User: How can a small helical binder grip a surface where exposed nonpolar side chains are bordered by acidic ones? The target is a bacterial JAB domain-containing protein.

Target sequence: MKDLFDYYEGEQERCGLIIDGAIFETPNVHPDPKEGFEIDAADVVRYIDQIEGIWHTHPGASSVLSGADKAYMEMWPDVSHFIVGLEGITEYKVENGVVLDANHIPR

Starting binder: NKEEFIKKLKRLVTLLKIYNTIEEFAKKYGDKSDSRVKAASKRIARALKKIIEELLEEIKEELQ

Co-folded model of the target and the binder:
């Protein structure tokens, strides 16, 4: 997943899916995309049974999850979650309803 | 044919499991959480419910 660093660009959060091991960017439809992300429900449903992971970027900030990020991850307990930050990429997993740091890739 | 019908049933089971997870999430974040994540979960559940209903109609037509 080091290729997620290529998406760490611009001043707005970028987001997408991991499908068949590949990075797939989706438009960030959050009304305030500098402060949060949302993947369009149409994109989610189109790929619903193929999603292996969900990713987003934190422009100008670390890969530490926010409270909103944690809540979003709890909706998706069966996929990997990736946040791209200044210092690296942190992978989060959901185990028994608890969001845990699972891996970290330094820049 | 029988193989395609079974594939549709398996997909239905998978979609229903995902739908249930998202619906339970939406209830958990009642009016205290908000509101953006809860709203996003409801949009996804609505779109997924429509896909499930369409799949059910396909299955019903194959039984006729």
């Amino acid at each position: 997943m080091k290729d997620l660093f290529d998406y760490y660009e611009g001043e707005q959060e970028r987001c997408g899916l991991i499908i068949d091991g590949a990075i797939f960017e989706t438009p960030n439809v959050h009304p305030d995309p500098k402060e949060g992300f949302e993947i369009d429900a149409a994109d989610v449903v189109r790929y619903i049974d193929q999603i292996e992971g969900i990713w987003h970027t934190h422009p100008g900030a670390s890969s530490v999850l926010s409270g909103a990020d944690k809540a979003y991850m709890e909706m998706w307990p069966d996929v990997s979650h990736f946040i791209v930050g200044l210092e690296g990429i942190t992978e989060y997993k959901v185990e028994n309803g608890v969001v845990l740091d699972a891996n970290h890739i330094p820049r | 044919n029988k193989e395609e019908f079974i594939k549709k049933l398996k997909r239905l089971v998978t979609l229903l499991k995902i739908y249930n997870t998202i619906e339970e999430f939406a209830k958990k974040y009642g009016d205290k959480s908000d509101s953006r994540v809860k709203a996003a979960s409801k949009r996804i559940a609505r779109a997924l419910k429509k896909i499930i209903e369409e799949l059910l109609e396909e299955i019903k037509e194959e039984l006729q």

Advisor: It has to cover the nonpolar patch while accommodating the charges around it. The binder's two helices lie across target V44, V45, I48, A71, M75 and P77, with target E38, D49 and E74 at the edges. All structures and effects here come from computation, not experiment.

User: Binder I18, in the first helix, rests against target I48. Does I18L weaken or strengthen binding?

Advisor: It is predicted to weaken it greatly, leaving no reliable bound arrangement. Leucine is the same size as isoleucine but branches farther from the backbone, so shape may matter here.

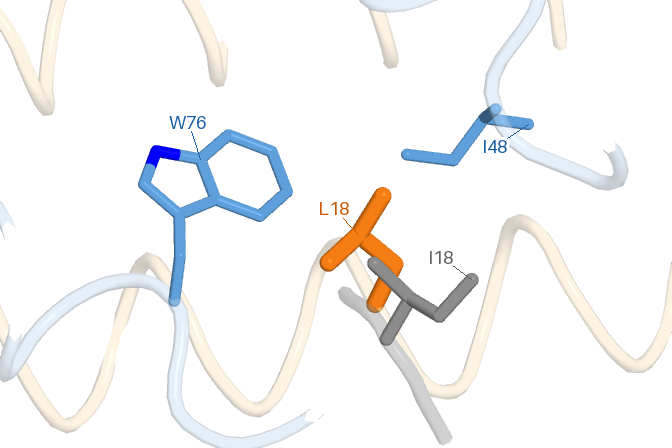
Binder I18L near target I48 and W76, with the old side chain gray, the new one orange and target residues blue. Throughout, dashed lines are the polar contacts of just the one model drawn; the description keeps to bonds found in a majority of the models.

User: Binder A47, in the second helix, touches target V45. Does changing it along with I18, as I18T/A47I, make a better binder?

Advisor: No, a far worse one in the prediction, with no dependable placement. Threonine brings a hydroxyl to a nonpolar contact and isoleucine adds bulk near target V45, but either could be responsible.

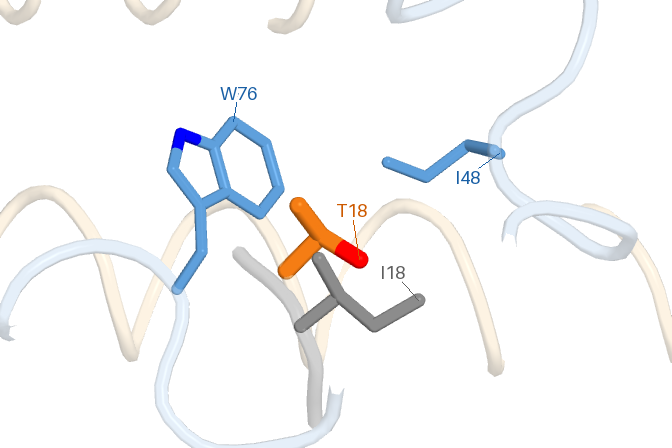
Binder I18T beside target I48 and W76.

User: Binder L48, in the second helix, only grazes target V45. What happens with L48F?

Advisor: Predicted binding drops sharply, and the complex is no longer modelled with confidence. The rigid ring may be too bulky for this spot.

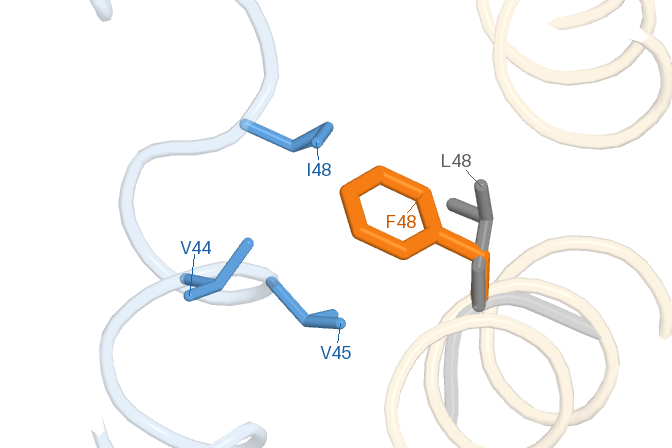
Binder L48F, overlaid on the earlier pose, with target V44, V45 and I48.

User: Binder V37, early in the second helix, sits against target A68 and A71. Does V37M weaken or strengthen binding?

Advisor: It weakens predicted binding. Methionine keeps those contacts and reaches target Y72, while binder I18 gains target W76. However, binder F25 and K28 both lose target E74, so the longer side chain may displace the first helix.

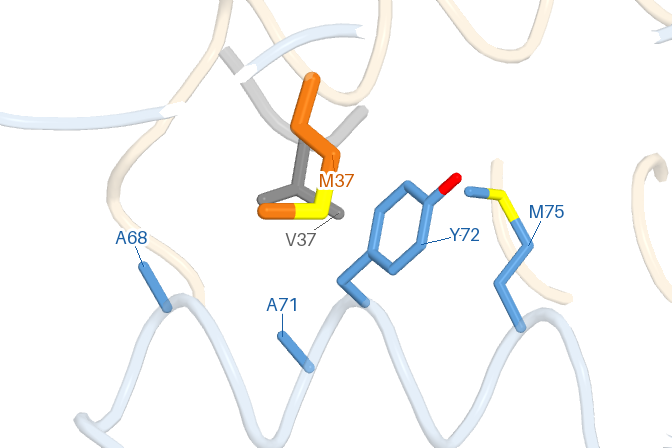
Binder V37M among target A68, A71, Y72 and M75.

User: Binder A40, in the second helix, lies against target E38, and I18 against target I48. Is I18M/A40K an improvement?

Advisor: No, it is predicted to be much worse, with no trustworthy pose. Lysine near a glutamate looks attractive, but charge pairing also needs suitable geometry. The loss could equally come from methionine's different shape at 18.

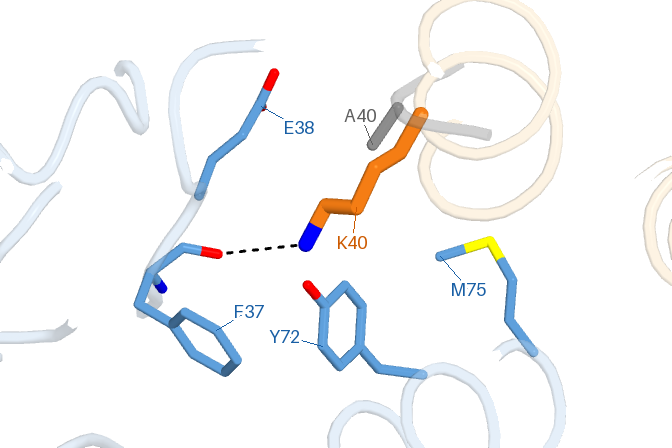
Binder A40K with target F37, E38, Y72 and M75.

User: Binder F25, in the first helix, covers target A71, E74 and M75. Suppose I introduce F25V?

Advisor: Predicted binding increases, and this variant becomes the current lead. Valine gives up target A71 but keeps E74 and M75. Binder I18 now reaches target W76, and binder T21 reaches target M75, suggesting that removing the ring lets the helix settle closer.

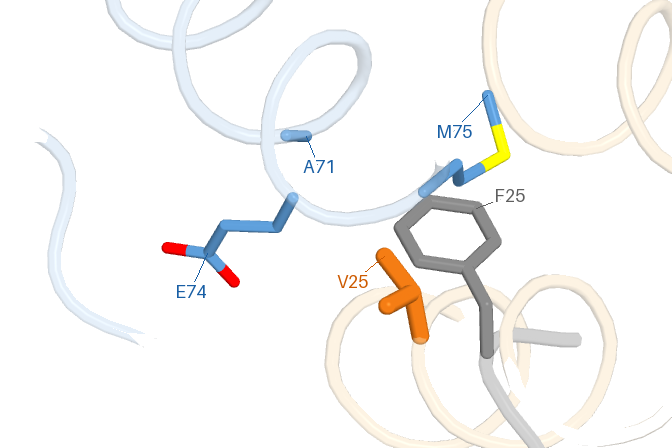
Binder F25V against target A71, E74 and M75.

User: Binder D34, in the loop between the helices, just brushes target A68. Does D34H weaken or strengthen binding?

Advisor: It strengthens predicted binding and joins F25V in the current lead. Histidine lies against target G67 and A68, whose small size plausibly leaves room for a flat ring. Removing a negative charge near an acidic target may also help. The gain comes despite binder K28 now approaching the like-charged target K70.

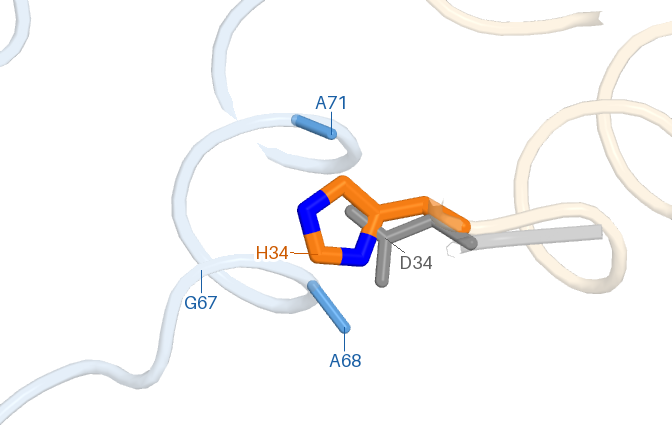
Binder D34H beside target G67, A68 and A71.

User: Binder I18 now contacts target I48 and W76, while binder L48 skims target V45. Does I18A/L48V make a better binder?

Advisor: No, it is predicted to be about the same, so the lead stands. Alanine only brushes target W76, and valine lightly touches target A41, V45 and W76. Binder T14 takes over target I48, L15 shifts to target V45, and V25 gains target A71, while R11 loses its salt bridge to target D49 and H34 loses target G67. The smaller pair seems to permit an alternative packing.

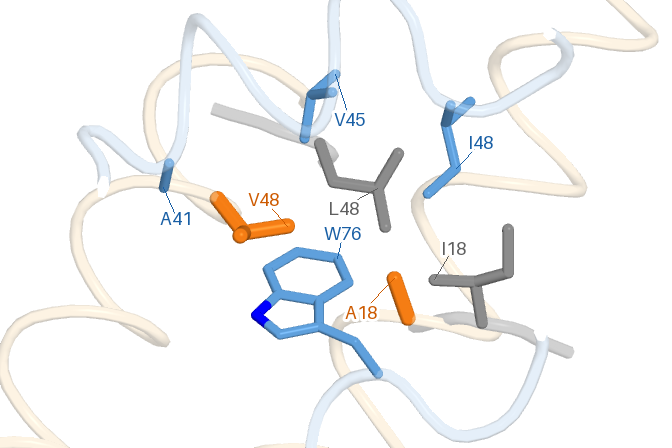
Binder I18A/L48V with target A41, V45, I48 and W76.

User: Binder A40 still lies against target E38. What happens with A40M?

Advisor: Predicted binding stays put, and the substitution is not kept. Methionine retains target E38 and adds Y72, but binder I44 loses target V44, perhaps cancelling the gain. Length alone at 40 therefore seems unlikely to explain the I18M/A40K result.

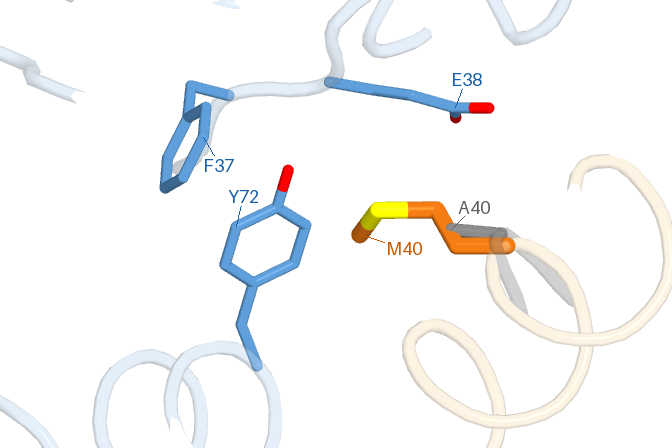
Binder A40M near target F37, E38 and Y72.

User: Binder Y29, in the loop, contacts target A71 and E74 and hydrogen-bonds to the latter. Does Y29I weaken or strengthen binding?

Advisor: Neither; the prediction is steady and the lead is unchanged. Isoleucine keeps only target A71, while binder V37 gains target Y72 and binder K28 is no longer close to target K70. Those adjustments may offset the missing hydrogen bond.

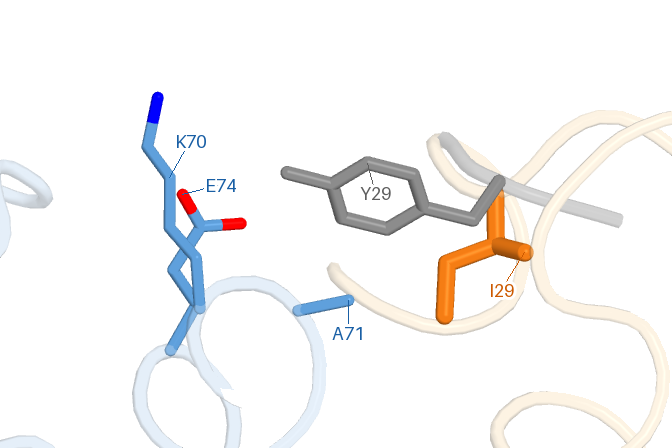
Binder Y29I with target K70, A71 and E74.

User: With binder I18 against target I48 and W76, does I18V improve things?

Advisor: No, it gives a worse predicted binder. Valine keeps target W76 but loses I48, and a new contact between binder L48 and target V45 does not compensate. Isoleucine's extra carbon probably helps span the gap, at least while the binder retains L48.

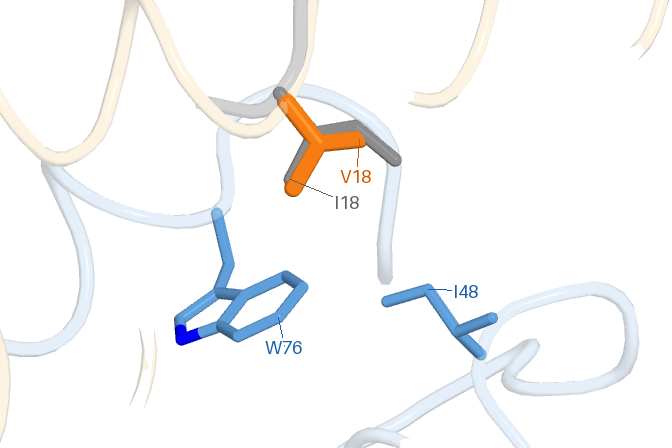
Binder I18V beside target I48 and W76.

User: In the second helix, binder R36 lies on target H30 and P31, and binder R43 forms a salt bridge with target E38. What follows from R36A/R43K?

Advisor: Predicted binding holds level, so neither is carried forward. Alanine still touches target H30, lysine preserves the salt bridge, and binder H34 gains target A71. The long side chain at 36 appears dispensable in this combination, and either basic residue seems to serve at 43.

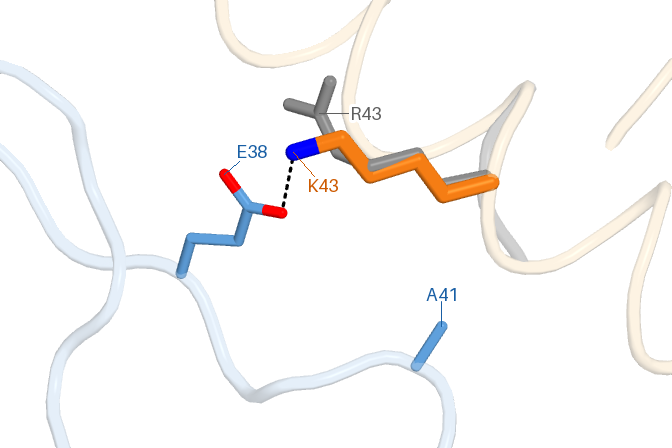
Binder R43K near target E38 and A41.

User: Does Y29R, replacing the binder tyrosine that meets target A71 and E74, weaken or strengthen binding?

Advisor: It weakens predicted binding severely, and no convincing pose remains. Although arginine could pair with target E74, it would also put charge near nonpolar A71 and positive K70. Since isoleucine is tolerated, the added charge is a likelier cause than the lost ring.

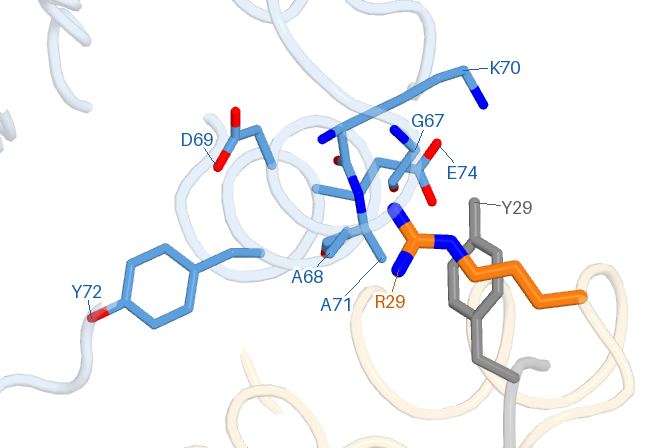
Binder Y29R, overlaid on the earlier pose, near target K70, A71 and E74.

User: Binder R11, in the first helix, forms a salt bridge with target D49. Does R11G make a better binder?

Advisor: No, a far worse one by prediction. Glycine makes no lasting target contact, though binder H34 gains target A71. The lost bridge may matter, but I18A/L48V loses it without a net cost, so glycine's tendency to destabilize helices may contribute too.

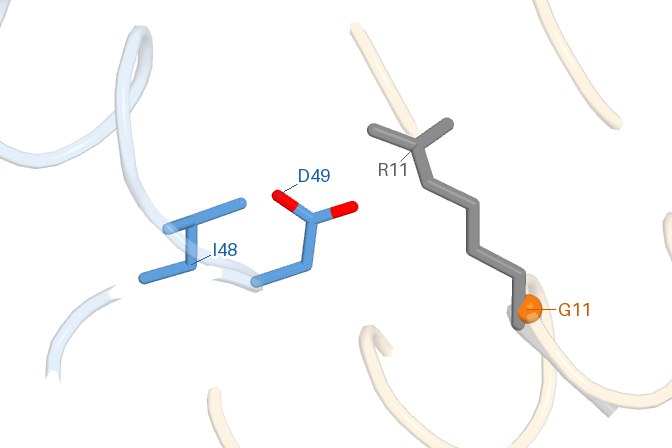
Binder R11G with target I48 and D49.

User: Binder K28, ending the first helix, pairs with target E74 and sits near target K70. Its neighbor Y29 contacts target A71 and E74. What happens with K28Y/Y29E?

Advisor: Predicted binding decreases. Neither new residue keeps a steady hold on the target, and binder H34 loses target G67 and A68. Removing the lysine and adding an acid near target E74 could each push this end away.

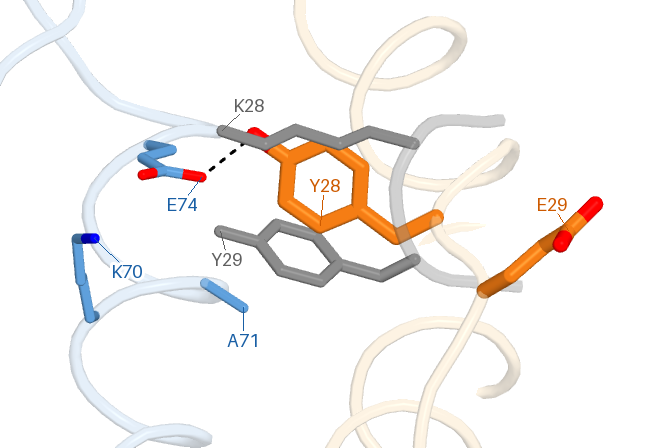
Binder K28Y/Y29E near target K70, A71 and E74.

User: Binder R36 contacts target H30 and P31, and R43 pairs with target E38. Does R36K/R43E weaken or strengthen binding?

Advisor: It weakens it in the prediction. Lysine keeps only target H30, while glutamate loses the bridge and merely grazes target A41. Binder A47 loses target V45, although H34 gains target A71 and V37 gains target Y72 and M75. Given that R36A/R43K is tolerated, charge reversal near target E38 is the likelier cause, though it is not isolated.

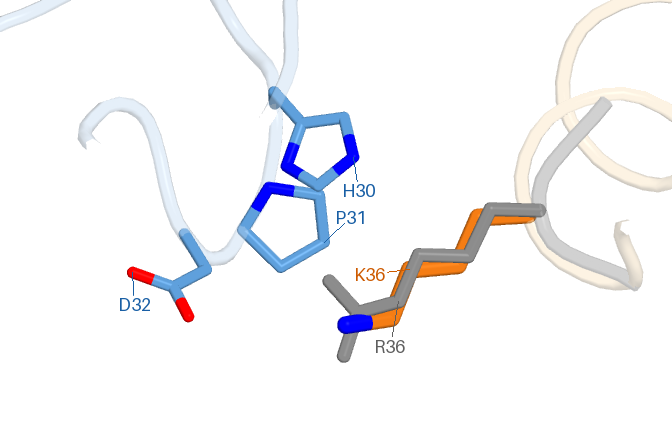
Binder R36K beside target H30, P31 and D32.

User: In the first helix, binder I22 contacts target M75 and W76, while K27 has no stable target contact. Is I22L/K27E an improvement?

Advisor: Yes, it is predicted to bind better and becomes the current lead. Leucine touches only target M75, and glutamate stays clear of the target. Binder H34 gains target A71, and binder V37 trades target A68 for Y72 and M75. Similar gains appear in the weaker R36K/R43E, so the contacts do not fully explain this result, and neither substitution can take sole credit.

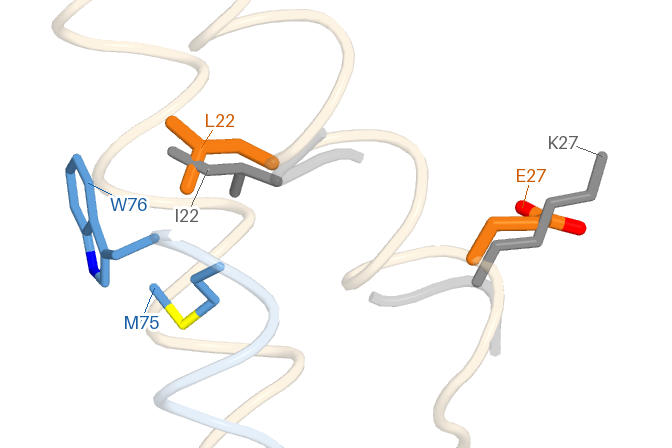
Binder I22L/K27E with target M75 and W76.

User: Which design is best overall, and what does this target want?

Advisor: The best carries I22L/F25V/K27E/D34H, with a confidently modelled interface and far better predicted binding than the start.

Final binder: NKEEFIKKLKRLVTLLKIYNTLEEVAEKYGDKSHSRVKAASKRIARALKKIIEELLEEIKEELQ

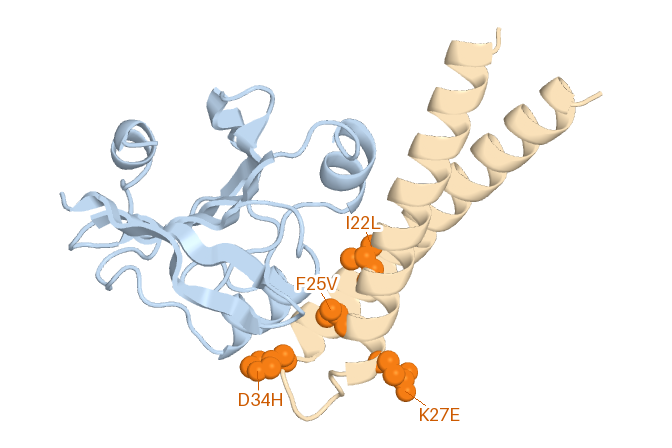
The final complex, with the target pale blue, the binder pale orange and side chains that differ from the start as orange spheres.

The predictions favor a closely fitted nonpolar center. That means isoleucine at binder 18 against target I48 and W76, and compact valines at binder 25 and 37, with L22, around target M75. Binder I44 and I51 cover target A41, V44 and V45, though neither is varied here. In the loop, histidine is favored at binder 34 over target G67, A68 and A71, and tyrosine or isoleucine at binder 29 against target A71.

At the edges, the predictions favor basic residues facing the target's acids: binder R11 with D49, K28 with E74, and arginine or lysine at 43 with E38. Binder K17 and R36 also pair with target D78 and E38 in the final model. The predictions disfavor extra bulk at binder 25, 37 and 48, glycine at 11, and leucine or valine alone at 18. Charge at 29 and an acid at 43 also look risky, although the evidence against acids comes from paired substitutions.